The target is an AsnC family transcriptional regulator from Rhizobium.

Target sequence: MKPIFVQLQCAPGRTYEVADAIYQTELVSELYSTSGEYDLLLKVYIKDEQDIGIFINDNIAKIPGIVRSLTTLTFQAF

Starting minibinder: RRFLNVEILSVREEEDVIIVEYVAIFDDGEIRGEARFYEDGRAQFALDNPYITVSEAEEIFEETREQVLELLQ

Folding the sequences together gives this model.
Amino acid sequence: MKPIFVQLQCAPGRTYEVADAIYQTELVSELYSTSGEYDLLLKVYIKDEQDIGIFINDNIAKIPGIVRSLTTLTFQAF
Amino acid sequence: RRFLNVEILSVREEEDVIIVEYVAIFDDGEIRGEARFYEDGRAQFALDNPYITVSEAEEIFEETREQVLELLQ
């Protein structure tokens, strides 16, 4: 399993609603409120063979109040 | 579906990061993304809800890294 990071932009006034829904999925290991372009940062562990888009669509994107998302993977480049 | 190649669209250098736009080419489509390479050796690989696996993302990253290194030689 490897960690991925998902940033969510929420509709105005809906960030807490979205965060609560994500927390209740019990699928994320860490959830943070952030400033800037995105409102929430999620740390999620998924299997190497798991399709990222399917995971997000099935578990995250269907939550009302999400405007867009960005998924980041981290690597060691050297 | 099969990953075929990466095409580098742009490379931009800032103070401590190299920012790369890329297109990952599959036999049935393309995925556009961004990679950031930091001076301390960390890299970030950003994806807009891509329908790929983590293993596929690793393949795309490795090919992107190799091409960027060739460009910077």

Every structure and binding outcome here is computed, and none has been measured.

With F37->L + I52->Y + A57->R present, the binder's hold on the target is predicted to loosen. Neither mutant nor starting design docks reliably, so contacts cannot explain why. The starting design remains the parent sequence, the best so far, on which each mutant is built.

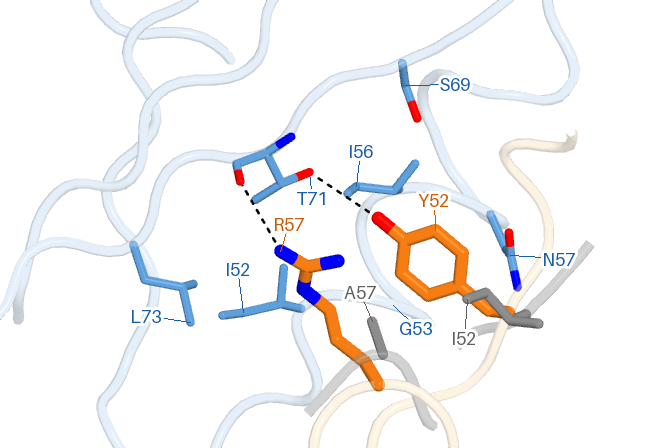
Binder I52->Y + A57->R near target I52, G53 and L73, with the old binder overlaid on the new pose, old side chains gray, new ones orange and target residues blue. Dashes in these pictures mark polar contacts in a single prediction; the text counts only contacts that most of the models share.

The next mutant is F45->L + Y51->H, and its predicted binding is stronger than the parent's. A defined pose appears: L45, in binder strand 4, makes a backbone hydrogen bond with target L73 and rests against target F75, while loop residue H51 only grazes the target. This hydrophobic contact suggests leucine matters more, though neither mutation is isolated. Both are kept.

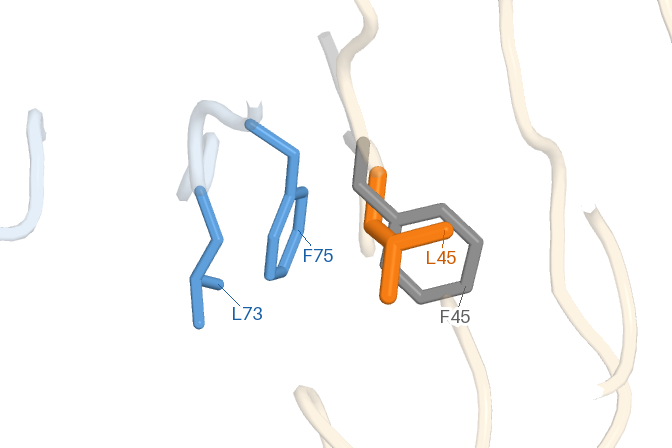
Binder F45->L beside target L73 and F75.

L45->F + T53->S yields a looser predicted binder. The pose becomes uncertain once phenylalanine returns and binder T53, which lay against target E49 and Q50, loses its methyl group. Either change could disturb the fit.

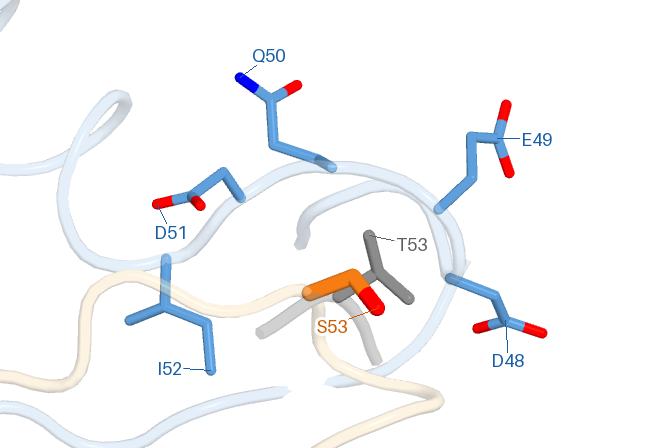
Binder T53->S beside target E49 and Q50.

Given D48->E + I52->R + V54->I, the binder's hold is expected to weaken. In the parent, binder I52 bonds to the backbone of target I52, and binder V54 nestles among target K2, I46, D48 and I52. The mutant has no dependable pose, leaving the responsible mutation unclear.

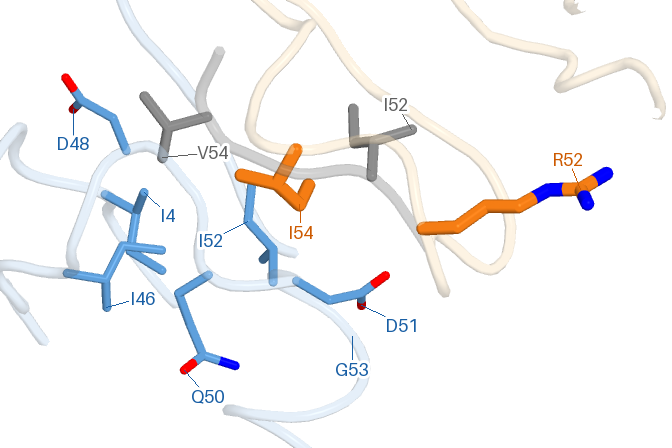
Binder V54->I + I52->R, overlaid on the earlier pose, near target I46, D48 and I52.

For the A43->I + F61->Y mutant, computed binding is weaker, and docking becomes unreliable. Binder A43 had paired with the backbone of target F75, while helix residue F61 covered target F75 and A77. Extra bulk or a hydroxyl may suit this nonpolar patch poorly.

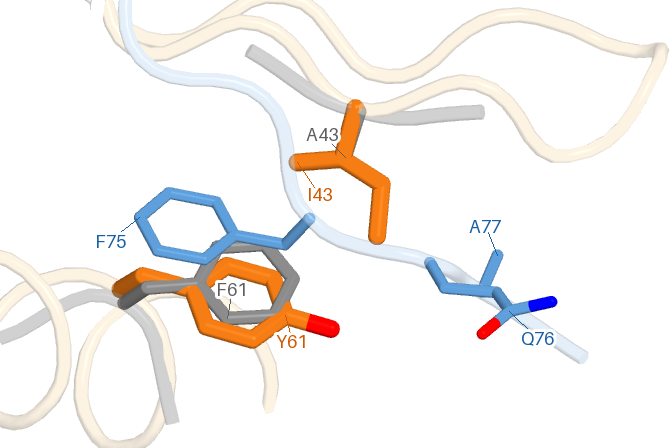
Binder A43->I + F61->Y beside target F75, Q76 and A77.

Applying L47->S + D48->E gives a tighter predicted binder. Binder position 47 keeps its backbone bond to target T71. Where aspartate only brushed target S69 and L70, the longer glutamate reaches target R68 and forms a salt bridge, a plausible source of the gain. Both mutations join the parent sequence.

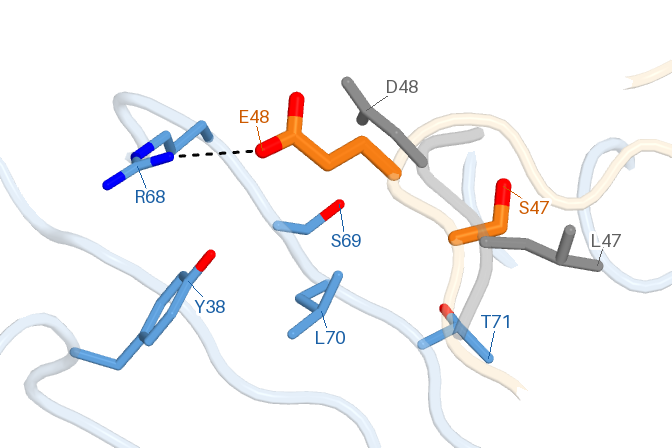
Binder L47->S + D48->E near target R68, L70 and T71.

With A46->S + V54->I + S55->R in place, the modelled hold tightens. Binder S46 stays against target L70, and its hydroxyl adds a hydrogen bond to target T72. In the binder helix, I54 trades contact with target I52 and L73 for I46, and positions 54 and 55 retain backbone bonds to target D48. Credit cannot be divided, and all three carry forward.

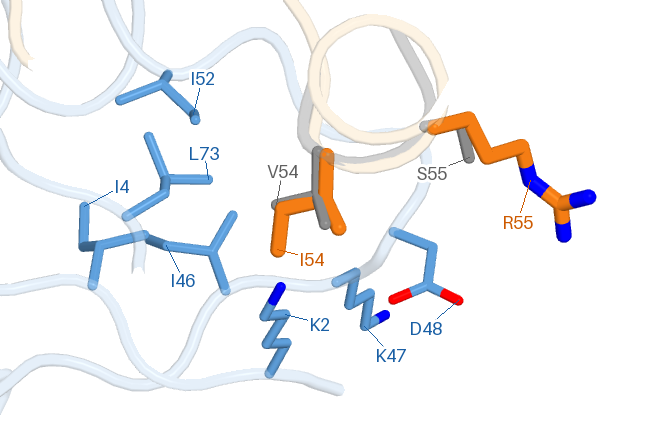
Binder V54->I + S55->R near target K2, I46 and D48.

Now consider L45->Y + T53->S, whose predicted binding is weaker than the parent's. Binder Y45 keeps its backbone bond but leaves target F75, and S53 exchanges contact with target Q50 for a hydrogen bond to the target D48 backbone. Binder E58 reaches F75 but also nears the like-charged target D48. Lost packing and repulsion may both contribute.

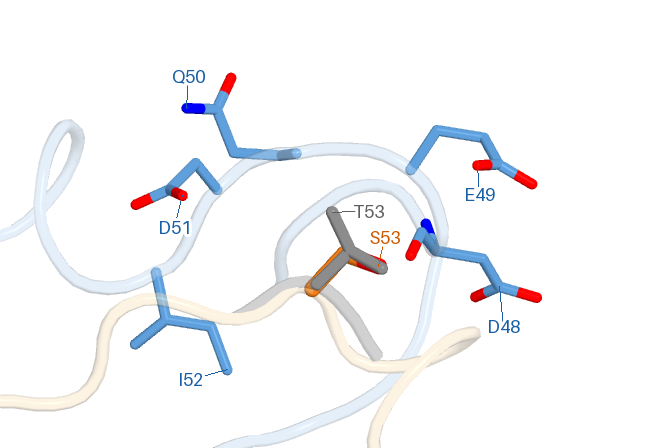
Binder T53->S beside target D48, E49 and Q50.

S46->Y + I54->G produces a far looser binder in the prediction. Binder Y46 lies against target L70 and T72 without serine's hydrogen bond. Glycine preserves the backbone bond to target D48 but has no side chain to fill the space by target K2 and I46, probably a costly gap.

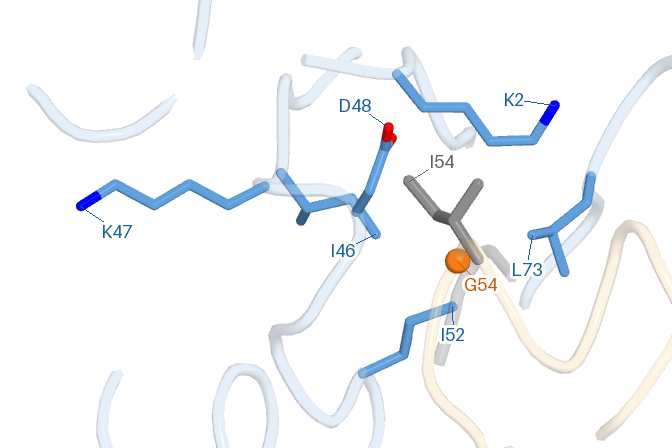
Binder I54->G near target K2, I46 and D48.

When T53->H + A57->M is present, the hold is predicted to loosen greatly. Binder residue 53 leaves target E49 and Q50 to hydrogen-bond with target D51, and M57 settles on target L73. However, binder P50 loses target I52 and T71, and binder H51 loses target G53. The larger side chains may displace the loop.

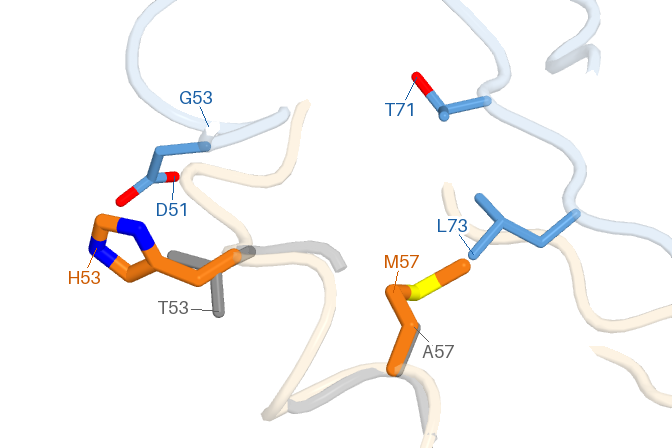
Binder T53->H + A57->M near target D51 and L73, with the old binder overlaid on the new pose.

In the D40->I + R42->K mutant, computed binding is far weaker. Binder K42 gains a hydrogen bond to target Q76, but I40 finds no lasting partner and binder F37 loses target A77. An exposed hydrophobic residue may suit this loop poorly, though the contacts hardly explain so large a drop.

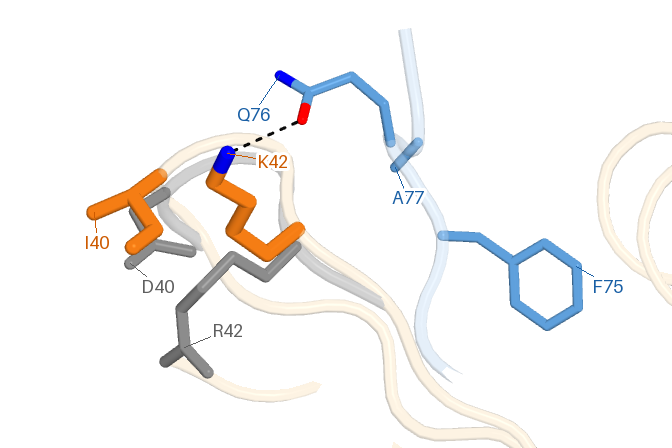
Binder D40->I + R42->K near target F75, Q76 and A77.

Introducing L45->I + I54->L yields a looser predicted binder. Both binder residues keep the same partners, so contacts do not explain the loss. Leucine and isoleucine differ only in branching, which suggests that shape matters at one or both sites.

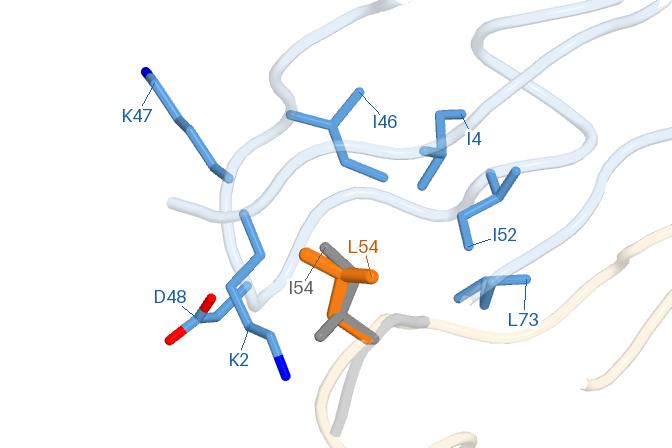
Binder I54->L near target K2, I46 and D48.

With G41->D + A43->E + I54->E, the expected hold weakens sharply, and no convincing pose remains. Binder G41 had bonded through its backbone to target Q76, A77 and F78, while A43 lay against target F75 and I54 against target I46. Burying carboxylates at these largely nonpolar sites is probably expensive.

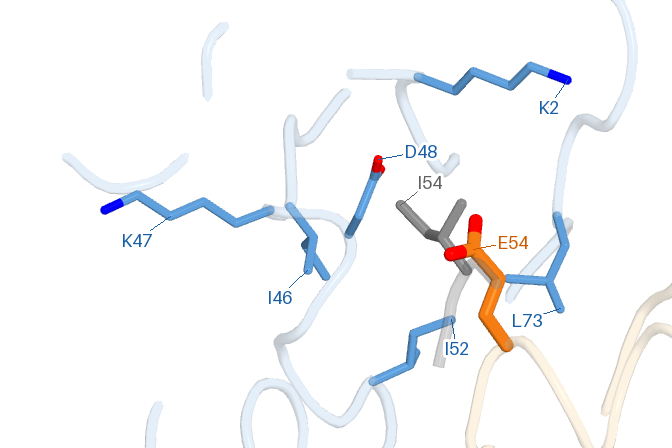
Binder I54->E near target K2, I46 and D48.

Take A43->W + T53->V + F61->G, whose modelled binding is far weaker than the parent's. Binder W43 touches target F75 but loses the backbone bond, V53 merely skims target D51, and G61 abandons target F75 and A77. Binder F37, L45 and I54 also lose interactions, suggesting disruption across the interface.

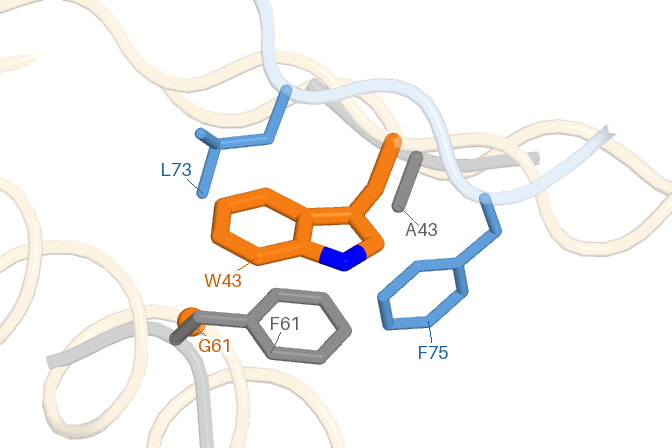
Binder A43->W + F61->G near target L73 and F75, with the old binder overlaid on the new pose.

F37->W + P50->E makes a far looser predicted binder that cannot be placed with confidence. Binder F37 had touched target A77, and P50 had rested on target I52 and T71 while bonding to the target G53 backbone. Tryptophan may crowd its site, and glutamate may cost the loop proline's rigidity and nonpolar surface.

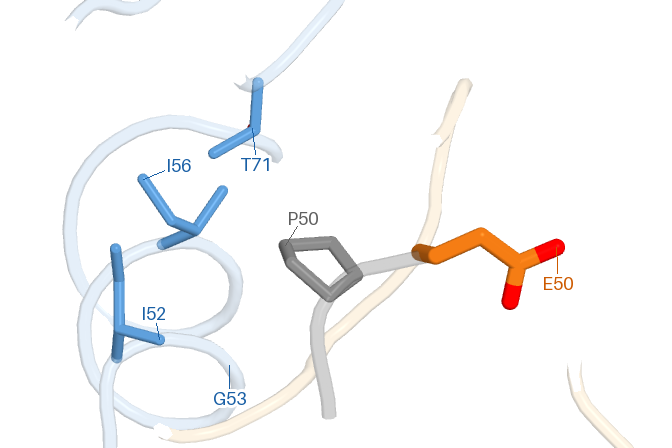
Binder P50->E near target I52, G53 and T71.

Once G41->D + L45->F is introduced, the computed hold loosens. Binder D41 touches target F78, but of glycine's hydrogen bonds it keeps only that to target A77. Binder F45 retains leucine's partners and R65 gains a bond to the target A77 backbone, so position 41 is the likelier cause.

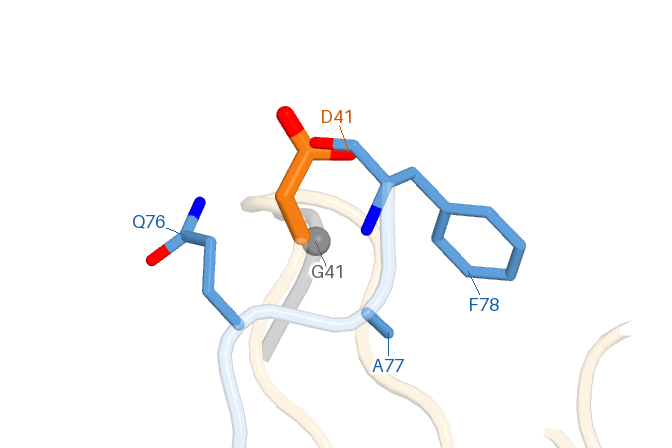
Binder G41->D beside target Q76, A77 and F78.

For G41->S + E48->Y, predicted binding is weaker than the parent's. Even serine forfeits the bonds to target Q76 and F78, suggesting that this backbone geometry favors glycine. Binder F37 also loses target A77. Binder Y48 leans on target L70 but lacks a charge to complement target R68, which the parent's glutamate only brushes at this stage.

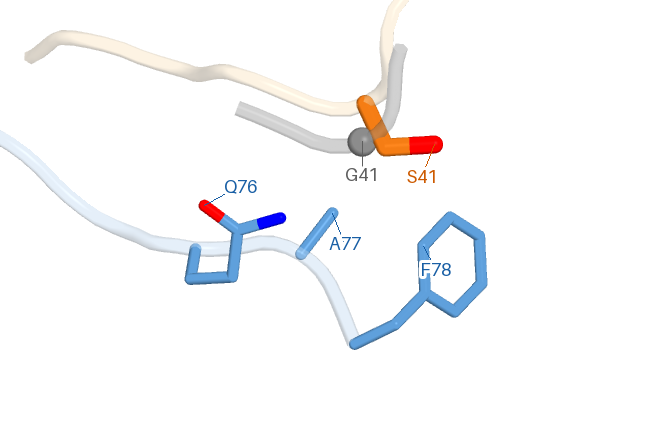
Binder G41->S beside target Q76, A77 and F78.

G41->D + P50->E + I52->L, applied to the parent sequence, yields a far looser predicted binder with no settled pose. G41->D and P50->E each appeared in weaker mutants already, and together they may unsettle backbone bonds at both ends of binder strand 4. Leucine's part is unknown.

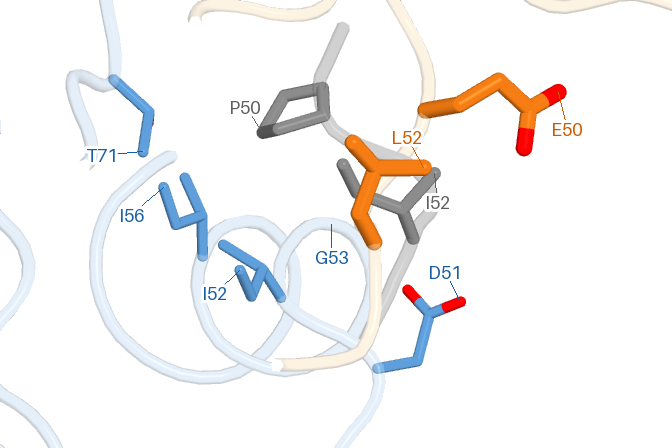
Binder P50->E + I52->L, overlaid on the earlier pose, near target I52, G53 and T71.

Provided Q44->L + H51->Y + I52->K is present, the hold is predicted to tighten. Binder L44 spans target T72 and T74, whose methyl groups suit leucine, where glutamine touched only T72. Binder residue 51 moves from target G53 to L73, and K52 keeps its backbone bond while adding a salt bridge to target D51. Binder S46 and E48 gain contacts too. Together these gains apparently outweigh those contacts that binder P50 loses, and all three mutations are kept.

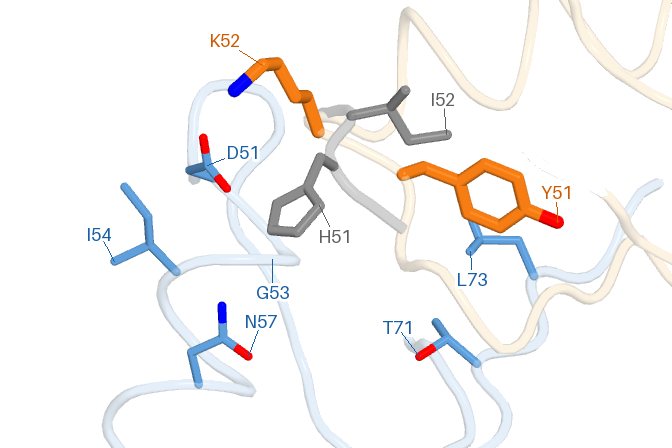
Binder H51->Y + I52->K near target D51, G53 and L73.

This mutant is the best design overall, with a confidently modelled interface and far stronger predicted binding than the start. It carries Q44->L + F45->L + A46->S + L47->S + D48->E + I52->K + V54->I + S55->R, with position 51 back at tyrosine.

Final sequence: RRFLNVEILSVREEEDVIIVEYVAIFDDGEIRGEARFYEDGRALLSSENPYKTIREAEEIFEETREQVLELLQ

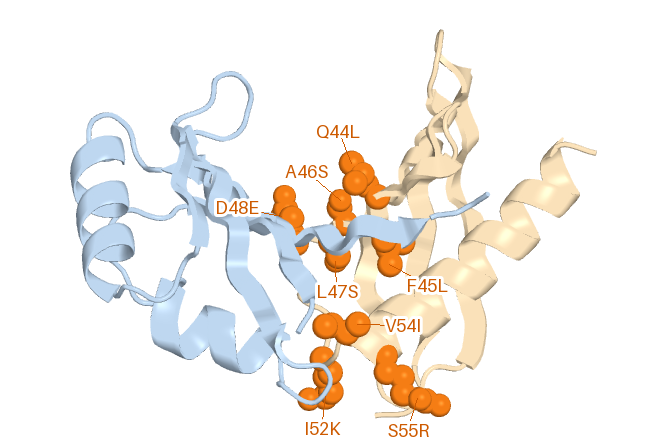
The whole final complex, with the target pale blue, the binder pale orange and side chains that differ from the start as orange spheres.

The predictions favor a binder strand that pairs with the target's, using backbone bonds from binder positions 41, 43, 45 and 47 to target A77, F75, L73 and T71. Along that strand they favor glycine at 41, alanine at 43, leucines at 44 and 45, and a small hydroxyl side chain at 46. Nonpolar packing surrounds it: binder F37 and F61 on target A77, F61 also on F75, and binder I54 on target I46 and L73. In the binder loop, the preferred set is proline at 50, threonine at 53, an acid at 48 facing target R68 and lysine at 52 facing target D51.

The predictions disfavor replacing binder G41 or P50, enlarging A43, putting aromatics at 45, stripping the side chain from 54 or 61, and placing acids against nonpolar patches. Because every mutant combines several mutations, each single-position preference remains an inference.